# Minibinder design against a Spirochaetota macro domain

A phenylalanine on a surface loop, with an aspartate beside it, marks this site on a macro domain-containing protein from unclassified Spirochaetota. The 70-residue binder meets it with two helices and an N-terminal loop. All structures and binding changes here come from a computational model, and none is measured.

Target sequence: MGKIKDNEVRIEILKGDITERPSDAIVNTSNDMLILGSGLGGAIRAKGGNAIAEELSKYKNINIGESVITSGGSLKTKYVIHMALSHFDEPVNEEDIPGALLNVLRMANQYGITTLSIPDISVGIVRVSPRKTAEKVFSTLKKFIETENKTLRLLEIVLWDIETLHIYQDVYTEIFE

Starting binder: GYYQIYNFGDSEEDRLTPEFFRRQYELFEAIFDAEDNGDDSEAARSRIRRTRQAFVAVGEKLSRVRAAKH

Predicted structure:
């Protein structure tokens, strides 16, 4: 069992626009209807093109915690993994984040993805504290890296604002160092 | 950021999409306002019920329009 047994995965915490990342895949935080039209989903369609929305329109509602993968269209990324965190008519329940993210990470391995960008899940009309979100995100990442990961080598956490970035940096230190 | 609602074009789906997200915003605003203020009154519950009904109706229409494309 060679070098991959070390499972050295870099985690980078970045401030920026996730739709501009050249990673193999980016994650979209979605509702169960997979409708792209506001926030990150809207930006993905605006920059990546209608093809992404057309790929999604073939699905009926999916279950909370499930994901669908599409092409990246004209985005720099090859894939978009659309993670369903809520029924369309309910706010996100933070307790659903670890299971949903775990399924995204498993799908990334299934598709041979080596670089994955994850957005700020607490952004939008979502009332989940950034610190609790970061704790759930990093705990899930750590467990996956240590127990299941085969293909991921770079995980980018791409955050909208500097205050959230500092929170994520603090939580990263608490969990990984 | 997250309240940016995009208007992509002229299809029925594209015309319904801004309304879908506006209704979603209205519903979640009603929910969070009640939660922030500890407001369990009938007025607060009625506002949530009304905004939810309006949002679900748009969501169902949008779902039918999307299904008809395939």
């Amino acid at each position: 069992m060679g070098k991959i047994k070390d499972n050295e995965v870099r985690i980078e915490i970045l401030k920026g626009d996730i739709t501009e990342r050249p990673s193999d895949a980016i994650v979209n935080t979605s509702n169960d209807m997979l409708i792209l039209g506001s926030g990150l989903g809207g930006a993905i369609r605006a920059k990546g093109g209608n093809a992404i929305a057309e790929e999604l329109s073939k699905y009926k509602n999916i279950n909370i915690g499930e994901s669908v993968i599409t092409s990246g269209g004209s985005l720099k990324t090859k894939y978009v993994i659309h993670m369903a965190l809520s029924h369309f008519d309910e706010p996100v329940n933070e307790e659903d984040i670890p299971g949903a993210l775990l399924n995204v990470l498993r799908m990334a391995n299934q598709y041979g993805i080596t670089t994955l960008s994850i957005p700020d899940i607490s952004v939008g009309i979502v009332r989940v504290s950034p610190r609790k979100t970061a704790e759930k995100v990093f705990s899930t990442l750590k467990k996956f890296i240590e127990t299941e990961n085969k293909t991921l080598r770079l995980l980018e956490i791409v955050l909208w604002d500097i205050e959230t970035l500092h929170i994520y940096q603090d939580v990263y230190t608490e969990i990984f160092e | 950021g997250y309240y940016q609602i995009y208007n992509f074009g002229d299809s029925e789906e594209d015309r319904l999409t801004p309304e879908f997200f506006r209704r979603q915003y209205e519903l979640f605003e009603a929910i969070f306002d009640a939660e922030d203020n500890g407001d369990d009154s009938e007025a607060a519950r009625s506002r949530i019920r009304r905004t939810r009904q309006a949002f679900v109706a748009v969501g169902e229409k949008l779902s039918r329009v999307r299904a008809a494309k395939h």

Each candidate mutates the binder and is compared with the parent sequence, the best design up to that point.

## 1. p.Gly1Tyr/p.His70Trp

Predicted affinity falls with p.Gly1Tyr/p.His70Trp, at the binder's two ends. Tyr1 gains a backbone hydrogen bond to target Gly39 and packing that includes Trp160. Trp70 trades histidine's contacts with target Ser57 and Lys58 for Tyr59 and Lys60, and binder Lys69 loses its salt bridge to target Glu54. The losses may outweigh the gains.

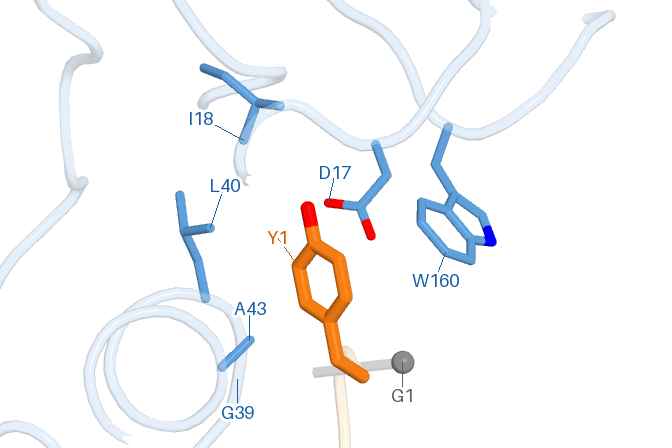
Position 1 in p.Gly1Tyr near target Gly39, Leu40, Ala43 and Trp160, with the old residue gray, the new one orange and the target blue. Each close-up shows one of several predicted models, with close polar atoms joined by dashes; only those that persist from model to model count as bonds in the text.

## 2. p.Arg52Lys/p.Lys69Asn

The helix 2 pair p.Arg52Lys/p.Lys69Asn has lower predicted affinity. Arg52 forms a salt bridge and a backbone hydrogen bond with target Asp89, which the shorter lysine only grazes. Neutral Asn69 gives up the bridge to target Glu54. Either loss could be responsible.

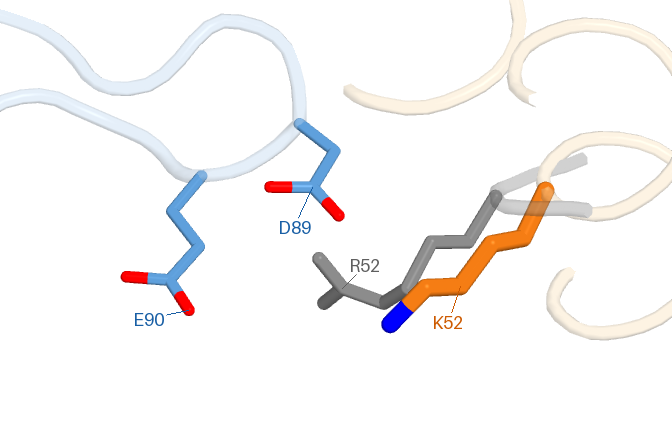
The p.Arg52Lys site beside target Asp89 and Glu90.

## 3. p.Ile5Gln

With p.Ile5Gln, predicted affinity is lower. Both side chains only brush target Gly37 and Ser38, but neighbouring binder residues lose contacts, including Gln4's backbone hydrogen bond to target Gly39. Branched isoleucine may help hold this loop in shape.

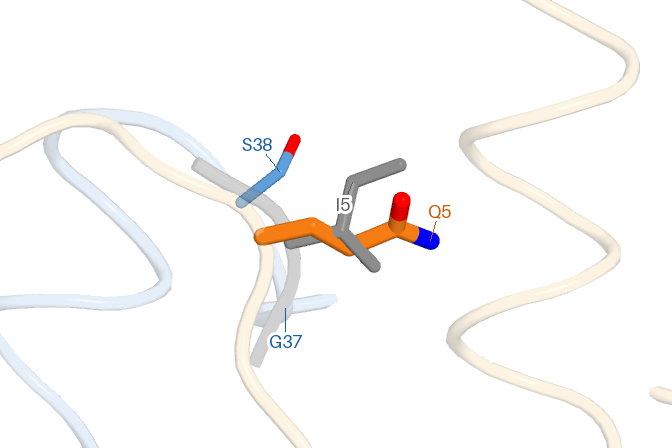
The p.Ile5Gln site near target Gly37 and Ser38.

## 4. p.Asp14Pro

Predicted affinity falls sharply with p.Asp14Pro. In the parent sequence, Asp14 on helix 1 pairs with target Arg45. Proline removes the charge and could distort the helix, but the candidate cannot be placed reliably on the target, so its contacts are unknown.

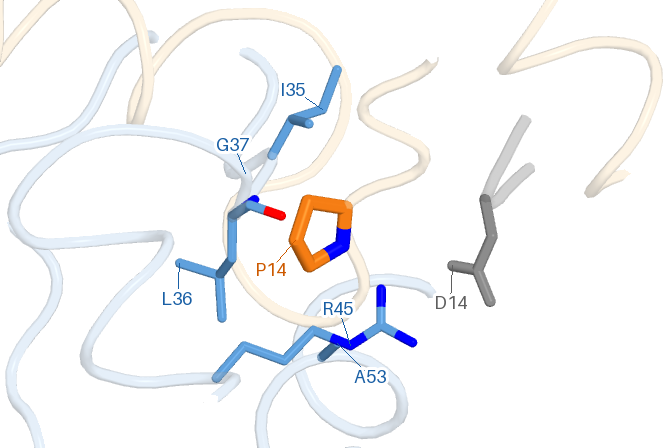
The p.Asp14Pro variant overlaid on the parent pose, near target Leu36 and Arg45.

## 5. p.Gly1Ser

The mutation p.Gly1Ser leaves predicted affinity essentially unchanged. Glycine skims target Gly39 and Trp160, and serine makes no lasting contact, suggesting that a small residue here contributes little. The parent sequence stays.

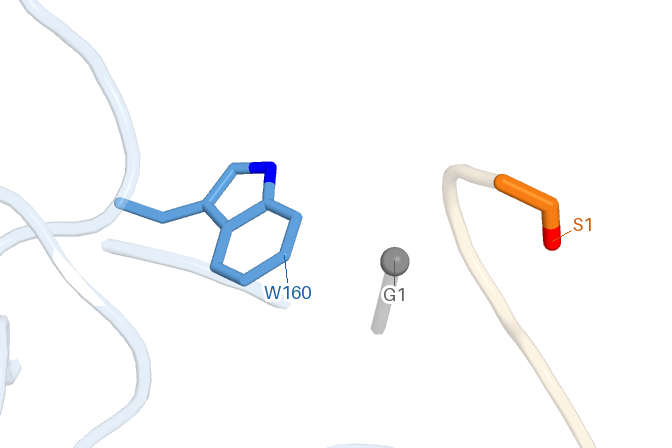
The p.Gly1Ser site with target Trp160.

## 6. p.Tyr2Asp/p.Phe32Tyr

Predicted affinity rises with p.Tyr2Asp/p.Phe32Tyr, and both mutations are carried forward. On helix 1, Tyr32 keeps the ring contacts with target Pro91 and Arg127 and adds a hydrogen bond to that arginine's backbone. Asp2 loses tyrosine's contact with target Val123, while binder Tyr3 and Tyr6 gain target Ser38. The new hydrogen bond plausibly helps, but neither mutation is tested alone.

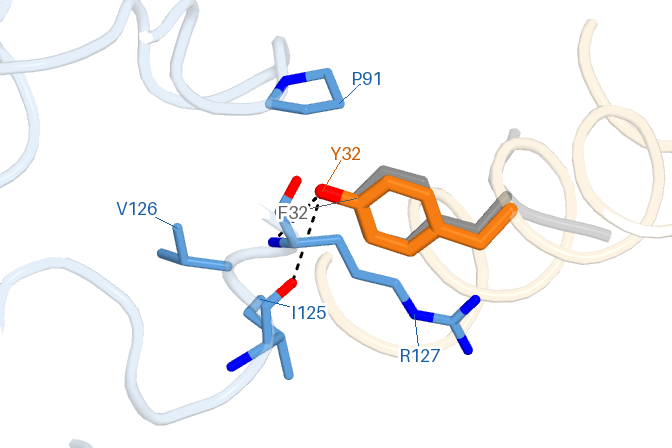
The p.Phe32Tyr site among target Pro91, Ile125, Val126 and Arg127.

## 7. p.Gly59Ala

For p.Gly59Ala, predicted affinity is much higher, and the mutation joins the parent sequence. Glycine on helix 2 hardly reaches target Met33 and Phe88, whereas alanine rests against both. Its methyl group probably fills a small hydrophobic gap and may also steady the helix.

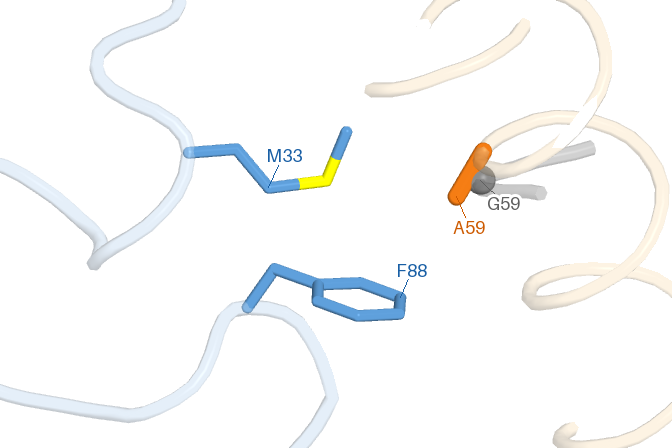
The p.Gly59Ala site facing target Met33 and Phe88.

## 8. p.Phe8Leu/p.Tyr32Phe

Combining p.Phe8Leu/p.Tyr32Phe lowers predicted affinity. Leu8, in the loop, still meets target Arg45 and Ala46 but loses Gly42, where a flat ring can lie close to the helix backbone. Phe32 lacks the hydroxyl and loses the hydrogen bond to target Arg127. Both could contribute.

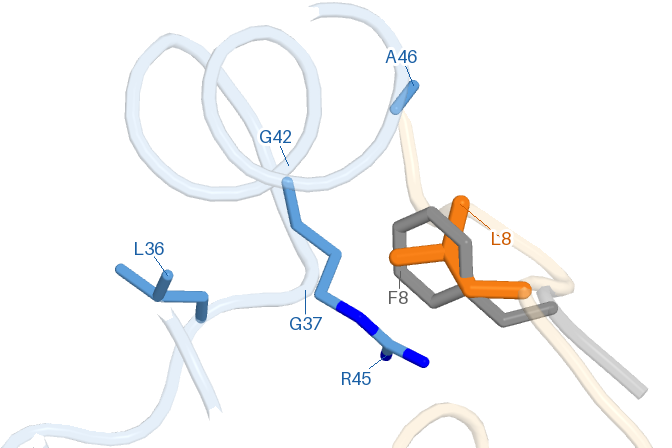
The p.Phe8Leu site against target Gly42, Arg45 and Ala46.

## 9. p.Phe21Leu/p.Val56Thr

A large fall in predicted affinity follows p.Phe21Leu/p.Val56Thr. Phe21 on helix 1 covers target Ile35 through Ser38, while leucine reaches only Gly37. On helix 2, polar Thr56 loses valine's contact with target Phe88, and binder Ala59 and Leu62 lose their packing too. The hydrophobic centre of the interface appears to loosen.

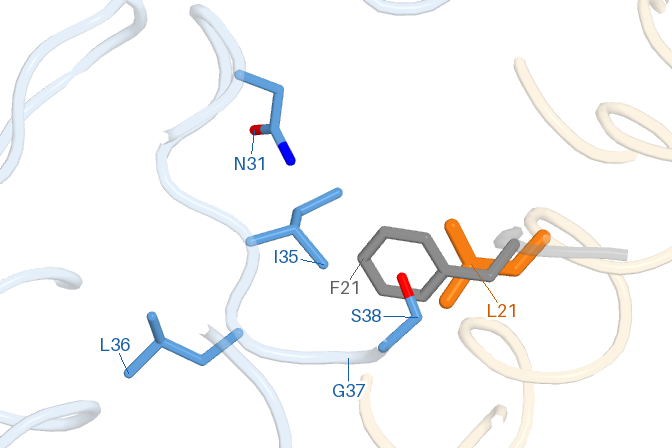
The p.Phe21Leu site over target Ile35, Leu36, Gly37 and Ser38.

## 10. p.Asp36Thr/p.Arg66Lys

Predicted affinity is lower for p.Asp36Thr/p.Arg66Lys. Uncharged Thr36 cannot keep helix 1's salt bridge to target Arg127. On helix 2, Arg66 hydrogen-bonds to the backbone of target Met33 and lies against Ile35 and Ser57, whereas lysine makes only glancing contact. Arginine's reach and broad guanidinium group may matter beyond its charge.

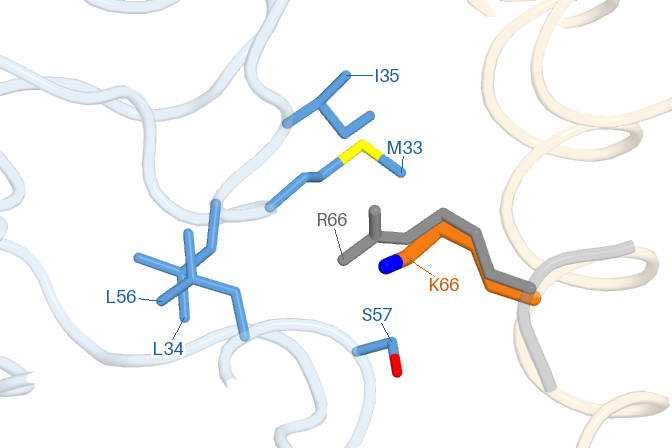
The p.Arg66Lys site near target Met33, Ile35 and Ser57.

## 11. p.Phe55Leu

With p.Phe55Leu, predicted affinity rises, and leucine is kept. Both residues sit on helix 2 against target Phe88 and Asp89, and binder Leu62 actually loses its packing with target Ile35. The contacts do not explain the gain, though the smaller side chain may fit more comfortably.

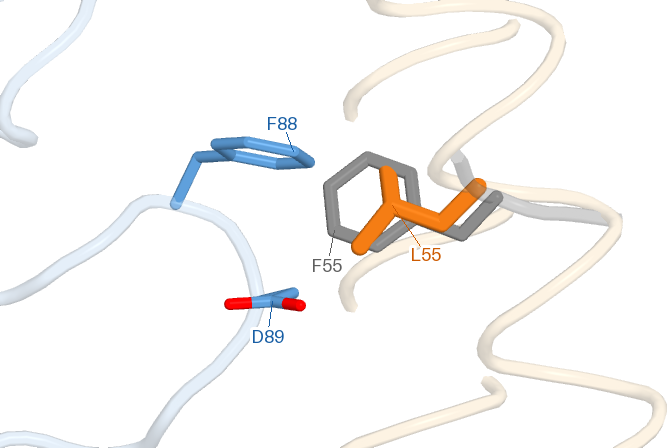
The p.Phe55Leu site beside target Phe88 and Asp89.

## 12. p.Tyr6Val/p.Leu55Lys

The pair p.Tyr6Val/p.Leu55Lys gives much lower predicted affinity. Tyr6 makes a backbone hydrogen bond to target Gly37 and spreads across Ser38, Gly42, Ala43 and Ala46, nearly all of which valine loses. Lys55 still meets target Phe88 and Asp89, but binder Gln24 loses its hold on target Phe88 and Ile125. The missing ring is a likely cause, though lysine may share the cost.

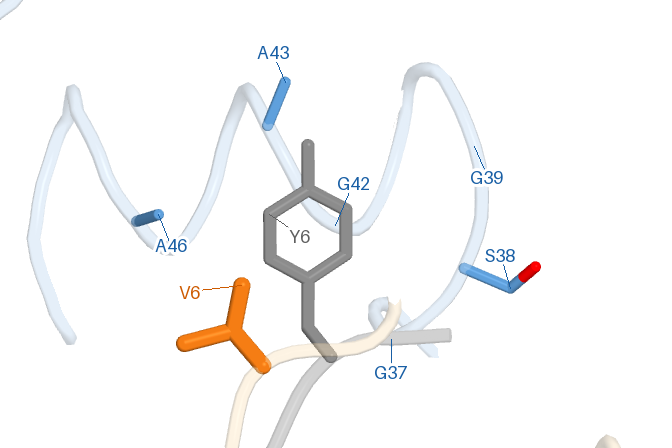
The p.Tyr6Val site among target Gly37, Ser38, Gly42, Ala43 and Ala46.

## 13. p.Phe28Tyr/p.Tyr32Asp

Predicted affinity falls steeply with p.Phe28Tyr/p.Tyr32Asp, both on helix 1. In the parent sequence, Phe28 nestles among target Asp89, Glu90, Pro91 and Ile125, where an added hydroxyl may not fit. Asp32 removes the ring against target Pro91 and Arg127. The model finds no dependable binding arrangement, so these explanations are tentative.

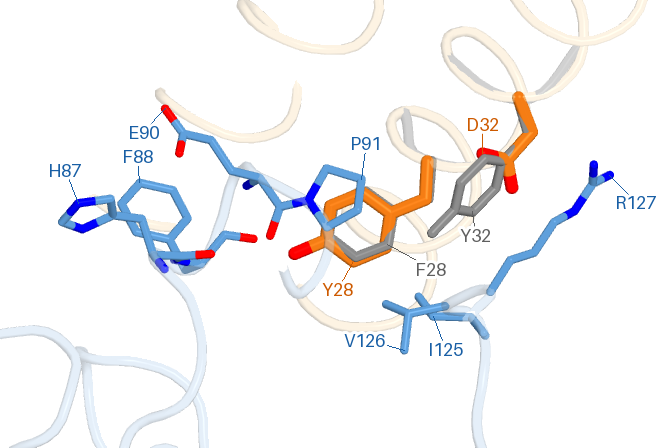
The p.Phe28Tyr/p.Tyr32Asp variant overlaid on the parent pose, near target Glu90, Pro91, Ile125 and Arg127.

## 14. p.Leu62Val

Predicted affinity holds about level with p.Leu62Val, which is not kept. On helix 2, valine contacts target Met33 and Ile35, where leucine only grazes Ile35. Binder Asp10 gains a salt bridge to target Arg45, but binder Phe8 loses target Gly42 and binder Arg66 switches a backbone partner. These shifts may cancel.

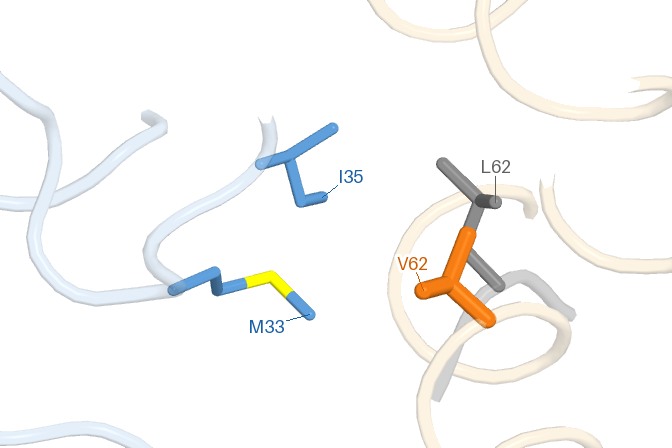
The p.Leu62Val site near target Met33 and Ile35.

## 15. p.Ala59Ile

For p.Ala59Ile, predicted affinity is lower. Isoleucine still meets target Met33 and Phe88, but binder Phe20 loses the former and binder Val56 the latter. A gap that suits a methyl group seems too tight for a branched side chain.

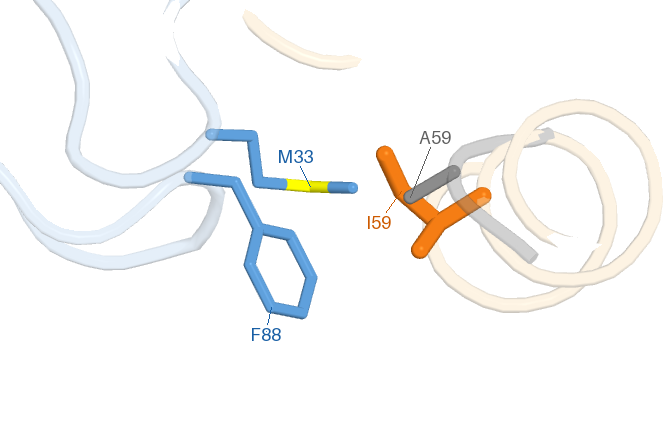
The p.Ala59Ile site facing target Met33 and Phe88.

## 16. p.Gln4Asp

The loop mutation p.Gln4Asp makes little difference to predicted affinity and is not adopted. The hydrogen bond to target Gly39 persists, probably because it joins two backbones and needs neither side chain.

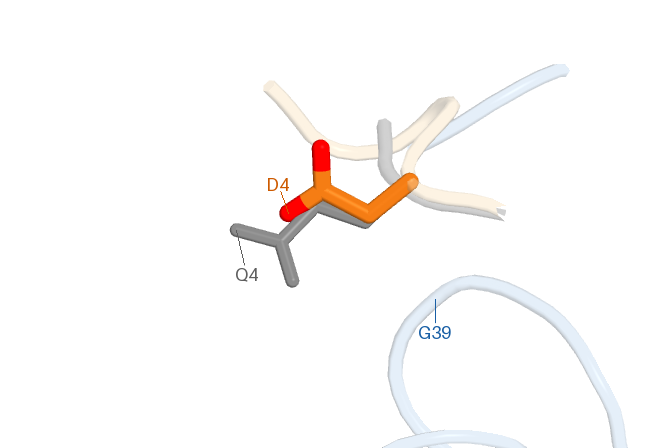
The p.Gln4Asp site beside target Gly39.

## What the target wants

The best design is candidate 11, carrying p.Tyr2Asp/p.Phe32Tyr/p.Phe55Leu/p.Gly59Ala. Its predicted affinity is much higher than the starting binder's, and its interface is modelled with confidence.

Final binder: GDYQIYNFGDSEEDRLTPEFFRRQYELFEAIYDAEDNGDDSEAARSRIRRTRQALVAVAEKLSRVRAAKH

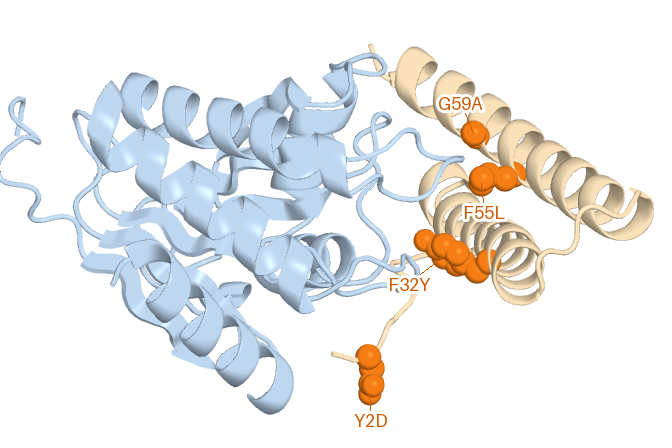
The final complex, with the target pale blue, the binder pale orange and side chains that differ from the start as orange spheres.

Around target Met33 and Phe88, the predictions favor carefully sized hydrophobic residues: alanine at binder position 59 and leucine at 55, alongside Phe20 and Val56. They also favor aromatic rings, with binder Tyr6, Phe8 and Phe21 over the glycine-rich stretch from target Ile35 to Ala46, and binder Phe28 and Tyr32 around target Pro91.

The favored designs keep charged partners: binder Asp14 with target Arg45, Asp36 with Arg127, Arg52 with Asp89 and Lys69 with Glu54. Binder Arg66 bonds to the target backbone. Support for most of these rings and charges comes from paired mutations, so their individual worth is uncertain.

The predictions argue against proline at binder position 14, glutamine at 5, and glycine or isoleucine at 59. More tentatively, they discourage shrinking the rings at 6, 8, 21 and 32 or replacing the interface arginines with lysine. Positions 1, 4 and 62 tolerate modest changes.